The target was a DUF5615 domain-containing protein, or possibly a single domain of it. The binding site lay mostly on helices, with a patch of hydrophobic side chains set among charged and polar ones.

Target sequence: MKFLLDANLSPETADFLRRLFFDAKSLIEMGLGGLDDEEVIRLARKEGRAVITFDLDFGEIFYFSDPRQRGGAIVLRLEDQRVENVNAVLEAFLDRWKSKKNLKTLGRKLIILEQDRFRIIS

Starting nanobody sequence: QVQLVETGGGLVQAGGSLRLSCATSGFTFSINLMGWYRQAPGKERELVASIMTGGSTNYADSVKGRFTISRDNAKNTISLEMNSLKPDDTAVYYCNILGYGGKPSDNWGQGTQVTVSS

Numbering is sequential along each chain and follows no antibody scheme. All structures and binding effects described here were inferred by computation, not observed in experiments.

On the target, the site comprised E12, F16, R19 and L20, the loop residues F21 and F22, and a helical surface running from V83 to S99. The nanobody began with CDR1 and CDR3 against target F16 and E91, CDR2 along E91, D95 and K98, and framework residues L47 and A60 on target F21. Each mutant was built from, and compared with, the best design so far, called the parent.

## Mutant 1: positions 53 and 100

Relative to the parent, T53S with Y100F was predicted to weaken the association with the target. In CDR2, T53 had made a backbone hydrogen bond to target E91. In CDR3, Y100 had packed against target F16, N87, A88 and E91 and hydrogen-bonded to N87 and E91. Phenylalanine lacks the hydroxyl that can bond to a carboxylate, which may have mattered, but the mutant could not be placed reliably on the target.

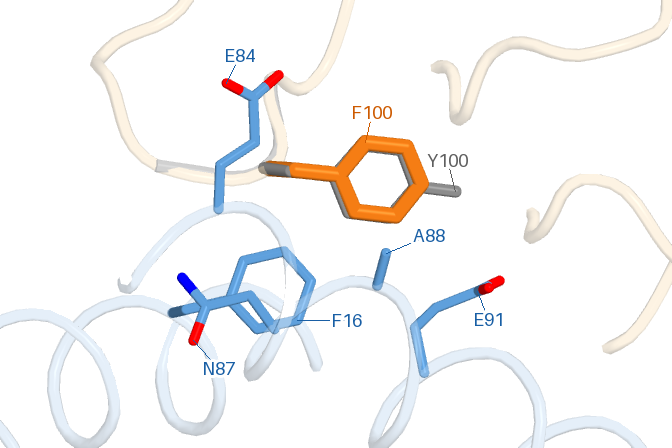
Y100F beside target F16, E84, N87, A88 and E91, with the old side chain gray, the new one orange and target residues blue, as in all close-ups. Only one of the repeated predictions is pictured each time, with dashes for its possible hydrogen bonds; the text counts only contacts that most of the models share.

## Mutant 2: the CDR3 glycine pair

Predicted binding with G101M and G102Y worsened sharply. G101 had only grazed target E84 and N87, while the backbone of G102 had bonded to target R19. No dependable model of the complex emerged. Glycine permits backbone shapes that other residues resist, so the loop may have needed that freedom at one of these positions.

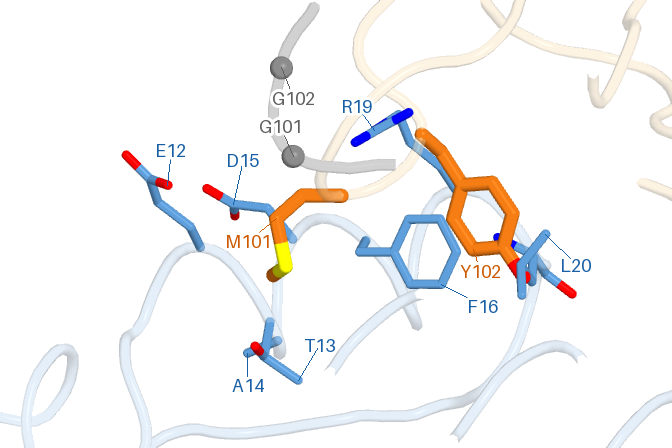
G101M and G102Y laid onto the parent's pose, beside target E12, D15, F16, R19 and L20.

## Mutant 3: positions 99 and 104

When G99T and P104Q were applied to CDR3, predicted binding went up. G99 had merely brushed target F16, whereas T99 made a backbone hydrogen bond to target R19, and G102 lost its own bond to that arginine. Q104 lightly touched R19, where proline had made no lasting contact, and binder L33 gained packing on target L20. The loop appeared to have settled differently, and both changes were carried forward.

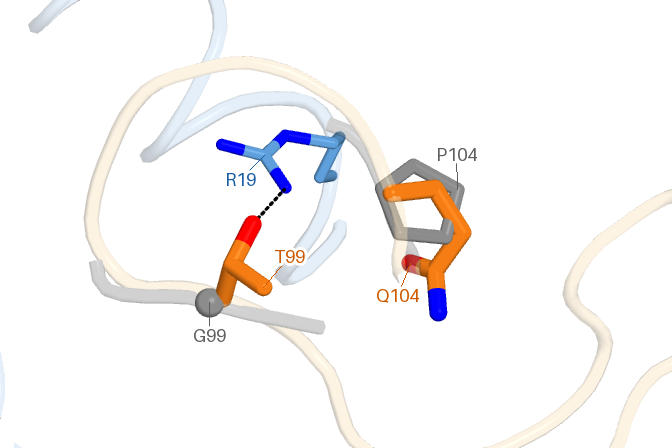
G99T and P104Q with target R19.

## Mutant 4: positions 59 and 102

Y59W with G102I left the predicted association essentially unaltered. In CDR2, tryptophan skimmed target F21 just as tyrosine had. I102 packed against target E12, where glycine had only grazed R19. Position 102 could thus accept a side chain, but the added contact brought no net benefit, and the parent was retained.

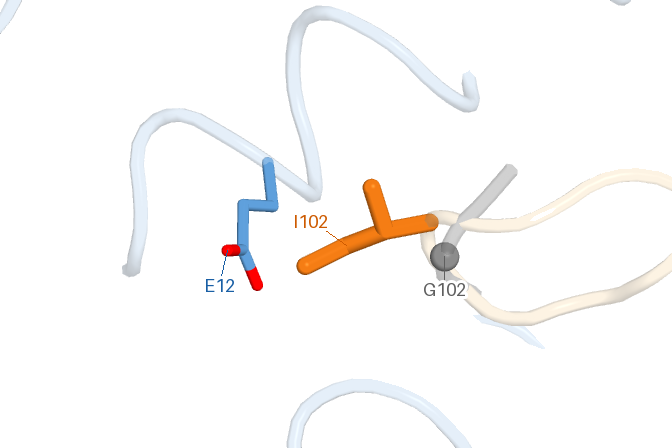
G102I with target E12.

## Mutant 5: three consecutive CDR2 residues

Modelled binding with S56A, T57I and N58D worsened greatly, and the complex could not be predicted with confidence. S56 had made several hydrogen bonds to target D95 and one to S99. Both T57, through its backbone, and N58 had bonded to target K98, with N58 also packing on L20 and F21. Removing the serine hydroxyl and adding a negative charge beside a hydrophobic patch were both plausible costs.

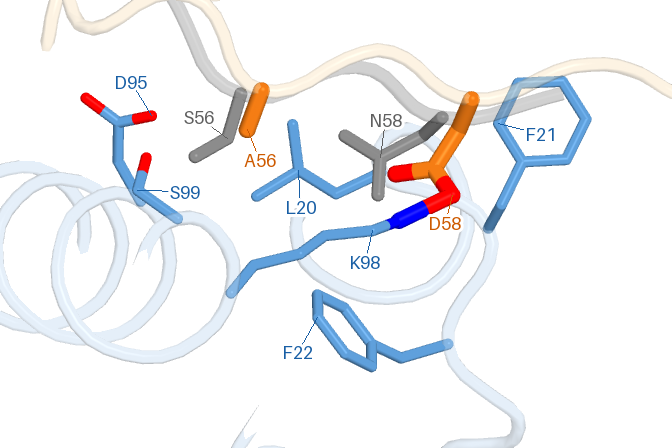
S56A and N58D with target L20, F21, F22, D95, K98 and S99.

## Mutant 6: positions 33 and 101

With L33T and G101Y in the binder, computed binding went down steeply. L33 in CDR1 had packed on target F16, L20 and E91, a partly hydrophobic setting that might suit a polar threonine less well. G101 had scarcely reached target R19 and E84. The mutant's placement was uncertain, but this was the second large loss to involve a bulky residue at 101.

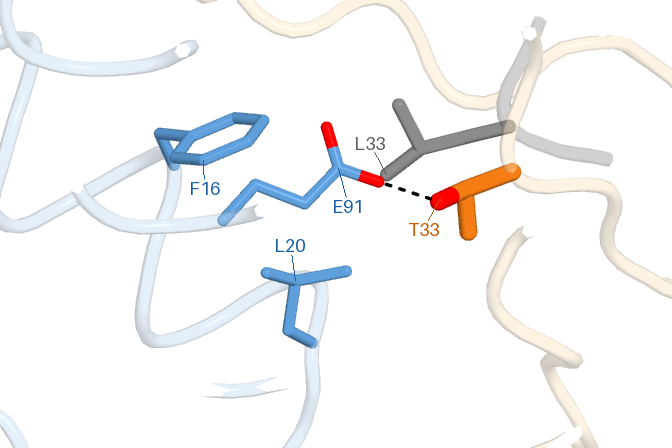
L33T with target F16, L20 and E91.

## Mutant 7: positions 100 and 104

Compared with the parent, Y100Q with Q104W was predicted to weaken the association severely. Glutamine can form hydrogen bonds but lacks the flat ring that Y100 had laid against target F16, N87, A88 and E91. Tryptophan added considerable bulk where Q104 had just touched target R19. Without a trustworthy model of the complex, neither change could be singled out.

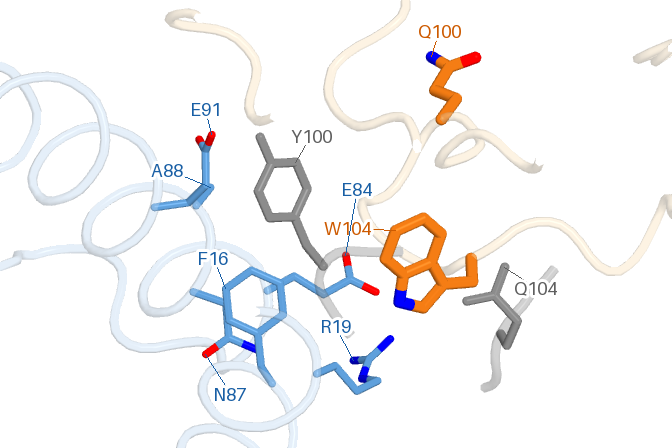
Y100Q and Q104W laid onto the parent's pose, with target F16, R19, E84, N87, A88 and E91.

## Mutant 8: positions 31, 33 and 53

Predicted binding with I31T, L33P and T53S improved. S53 kept the backbone hydrogen bond to target E91 and added another, as suits a hydroxyl next to a carboxylate. P33 retained only the F16 contact of leucine, and position 31 stayed clear of the target. Binder S50 gained packing on target F21 and G102 regained its bond to R19, while S56 lost its bond to target S99.

All three changes were kept. The presence of T53S here suggested that Y100F had been the liability in mutant 1.

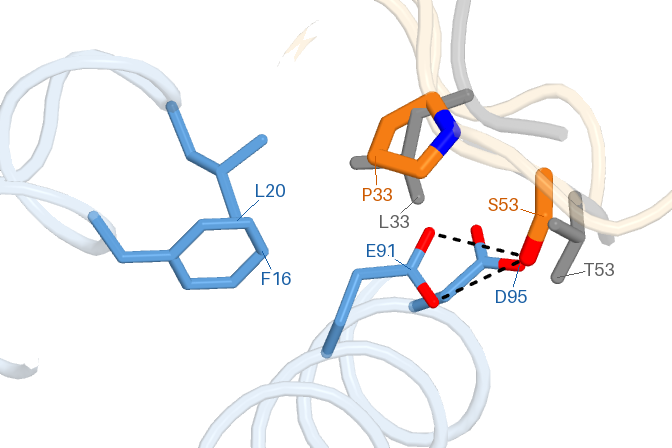
L33P and T53S with target F16, L20, E91 and D95.

## Mutant 9: positions 58 and 105

Once N58T and S105L were introduced, modelled binding went up. T58 still packed on target F21 but exchanged the hydrogen bond to K98 for one to the backbone of target L20. Binder S50 gained a bond to the backbone of target R19, while G102 again lost its bond to that residue. Position 105 made no persistent contact before or after, so any effect there was presumably indirect. This mutant became the parent.

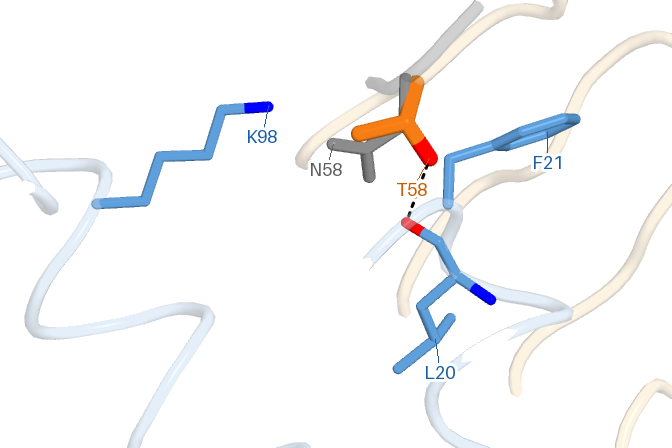
N58T with target L20, F21 and K98.

## Mutant 10: positions 50 and 59

S50Q with Y59M was predicted to weaken the association greatly, and no reliable binding arrangement was found. S50 had sat close against target L20 and F21 while bonding to the backbone of R19, and the longer glutamine may not have fitted. Y59 had only brushed target F21 and had tolerated tryptophan, making position 50 the likelier cause.

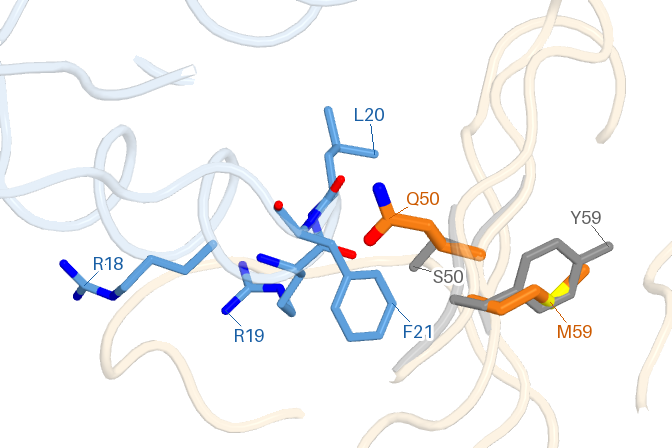
S50Q and Y59M laid onto the parent's pose, with target R18, R19, L20 and F21.

## Mutant 11: charges in CDR2

Computed binding with S53D and S56R worsened markedly. The two serines had hydrogen-bonded to target E91 and D95, respectively. Aspartate would be expected to repel E91. Arginine could in principle pair with D95, but it is far longer than serine and would also lie near the positive target K98. These remained inferences, since the mutant gave no convincing complex.

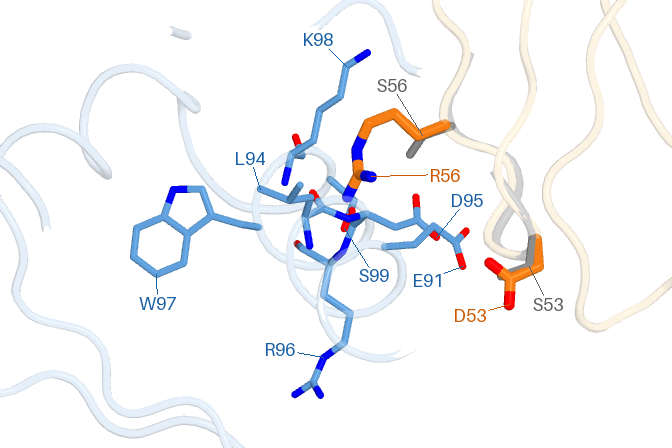
S53D and S56R laid onto the parent's pose, with target E91, L94, D95, K98 and S99.

## Mutant 12: branched residues in CDR2

When S53I and S56T were made, predicted binding fell a long way, again without a credible model of the complex. Isoleucine offered no hydroxyl to target E91. Threonine kept one for target D95 but added a methyl group that might have crowded the contact. All three replacements of S56 had now accompanied large losses, although none was tested alone.

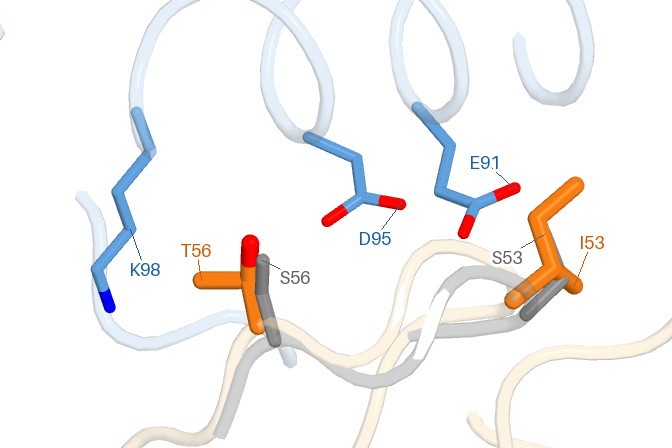
S53I and S56T laid onto the parent's pose, with target E91, D95 and K98.

## Mutant 13: positions 57 and 58

Relative to the parent, T57N with T58L was predicted to strengthen the association. L58 gave up the hydrogen bond to target L20 and packed on both F21 and K98, whose long carbon chain can serve as a hydrophobic surface. Binder M52 gained packing on target L94, while position 57 only grazed K98 in either form. Added nonpolar contact probably outweighed the lost bond, and both changes were adopted.

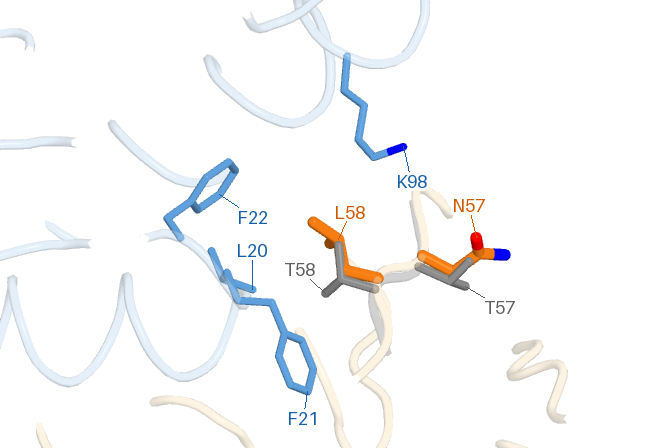
T57N and T58L with target L20, F21, F22 and K98.

## Mutant 14: charge and bulk in CDR3

Modelled binding with G101R and G102H worsened greatly. R101 formed salt bridges with target E12 and E84 and packed on V83 and E84, where glycine had hardly reached. H102 traded a backbone bond to target N87 for bonds to E12 and D15.

Other contacts shifted too. Although binder T99 gained a bond to target R19, binder S50 and L98 lost theirs, and L98 left target F16. The attractive new charge pairs may have come at the expense of the loop's fit against the central patch.

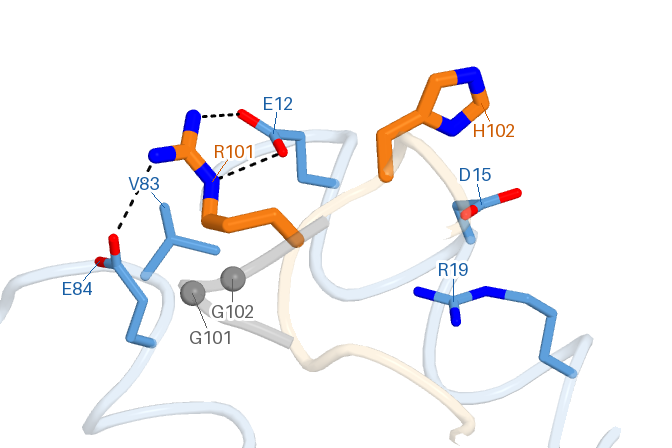
G101R and G102H with target E12, D15, R19, V83 and E84, with the old binder laid onto the new pose.

## Mutant 15: positions 58 and 103

With L58F and K103L applied, predicted binding dropped steeply. F58 reached more of the target than leucine had, adding L20, F22 and L103 to F21 and K98. In CDR3, however, replacing binder K103 removed its contact with target E12 and a positive charge near that acid. Binder L98 again lost target F16 and R19, and P33 lost E91, although binder N57, T99 and Y100 gained contacts. Either the larger ring or the missing lysine could have unsettled the fit.

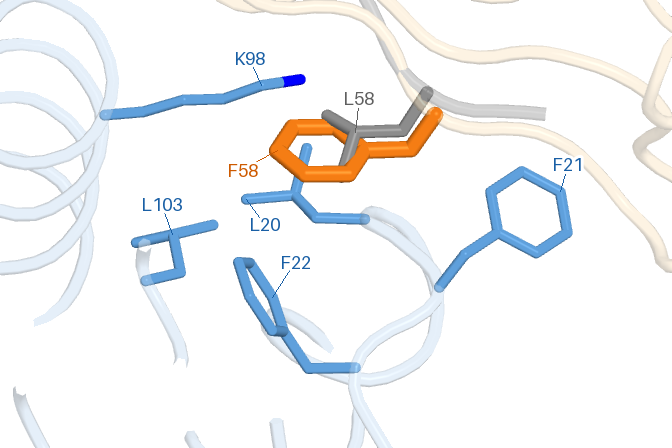
L58F with target L20, F21, F22, K98 and L103.

## Mutant 16: positions 50 and 103

S50V with K103E was predicted to weaken the association. Valine, lacking a hydroxyl, kept the packing on target F21 but lost L20 and the hydrogen bond to R19. E103 made no lasting contact with target E12, consistent with repulsion between like charges. Binder G55 and L58 gained contacts, but P33 lost target F16, and M52 lost L20 and F22. The parent was retained.

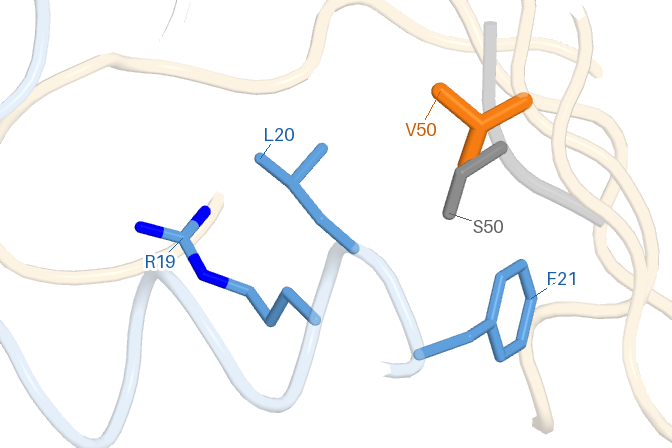
S50V with target R19, L20 and F21.

## What the target favored

The best design was mutant 13, which had a confidently modelled interface and was predicted to bind far better than the starting nanobody. It differed from the start by I31T, L33P, T53S, T57N, N58L, G99T, P104Q and S105L.

Final sequence: QVQLVETGGGLVQAGGSLRLSCATSGFTFSTNPMGWYRQAPGKERELVASIMSGGSNLYADSVKGRFTISRDNAKNTISLEMNSLKPDDTAVYYCNILTYGGKQLDNWGQGTQVTVSS

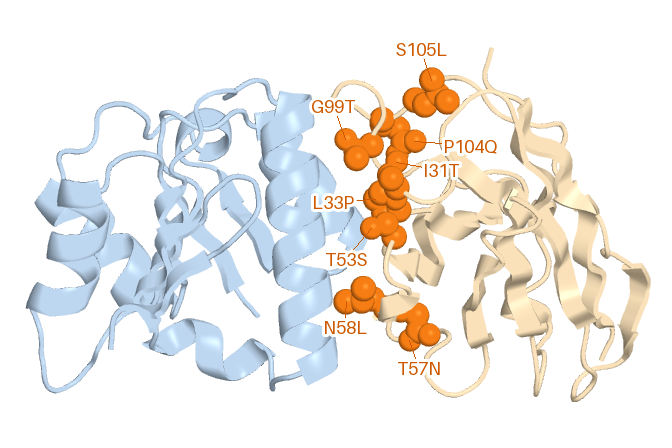
The final complex, with the target pale blue, the binder pale orange and the side chains that differ from the start as orange spheres.

The predictions favored nonpolar cover for the target's hydrophobic patch. Binder P33, L98 and T99 lay on F16, binder L47, L58 and A60 on F21, and binder M52 across L20, F22 and L94. Around this patch they favored small hydrogen-bonding residues in CDR2: S50 for the backbone of target R19, S53 for E91, and G54 and S56 for D95. In CDR3, the backbone of L98 and the side chain at 104, a glutamine, engaged target R19, T99 and G102 bonded to N87, and K103 lay against E12.

The predictions disfavored mutants that replaced S50 or S56, put an acidic or hydrophobic residue at 53, enlarged G101 or removed K103. Those replacing Y100 also fared worse, although it was not among the final design's main contacts. Because changes were always made in groups, these preferences were inferences about single positions. Overall, the predictions favored keeping the close fit around target F16, R19 and F21 over adding bulk or salt bridges at its edge.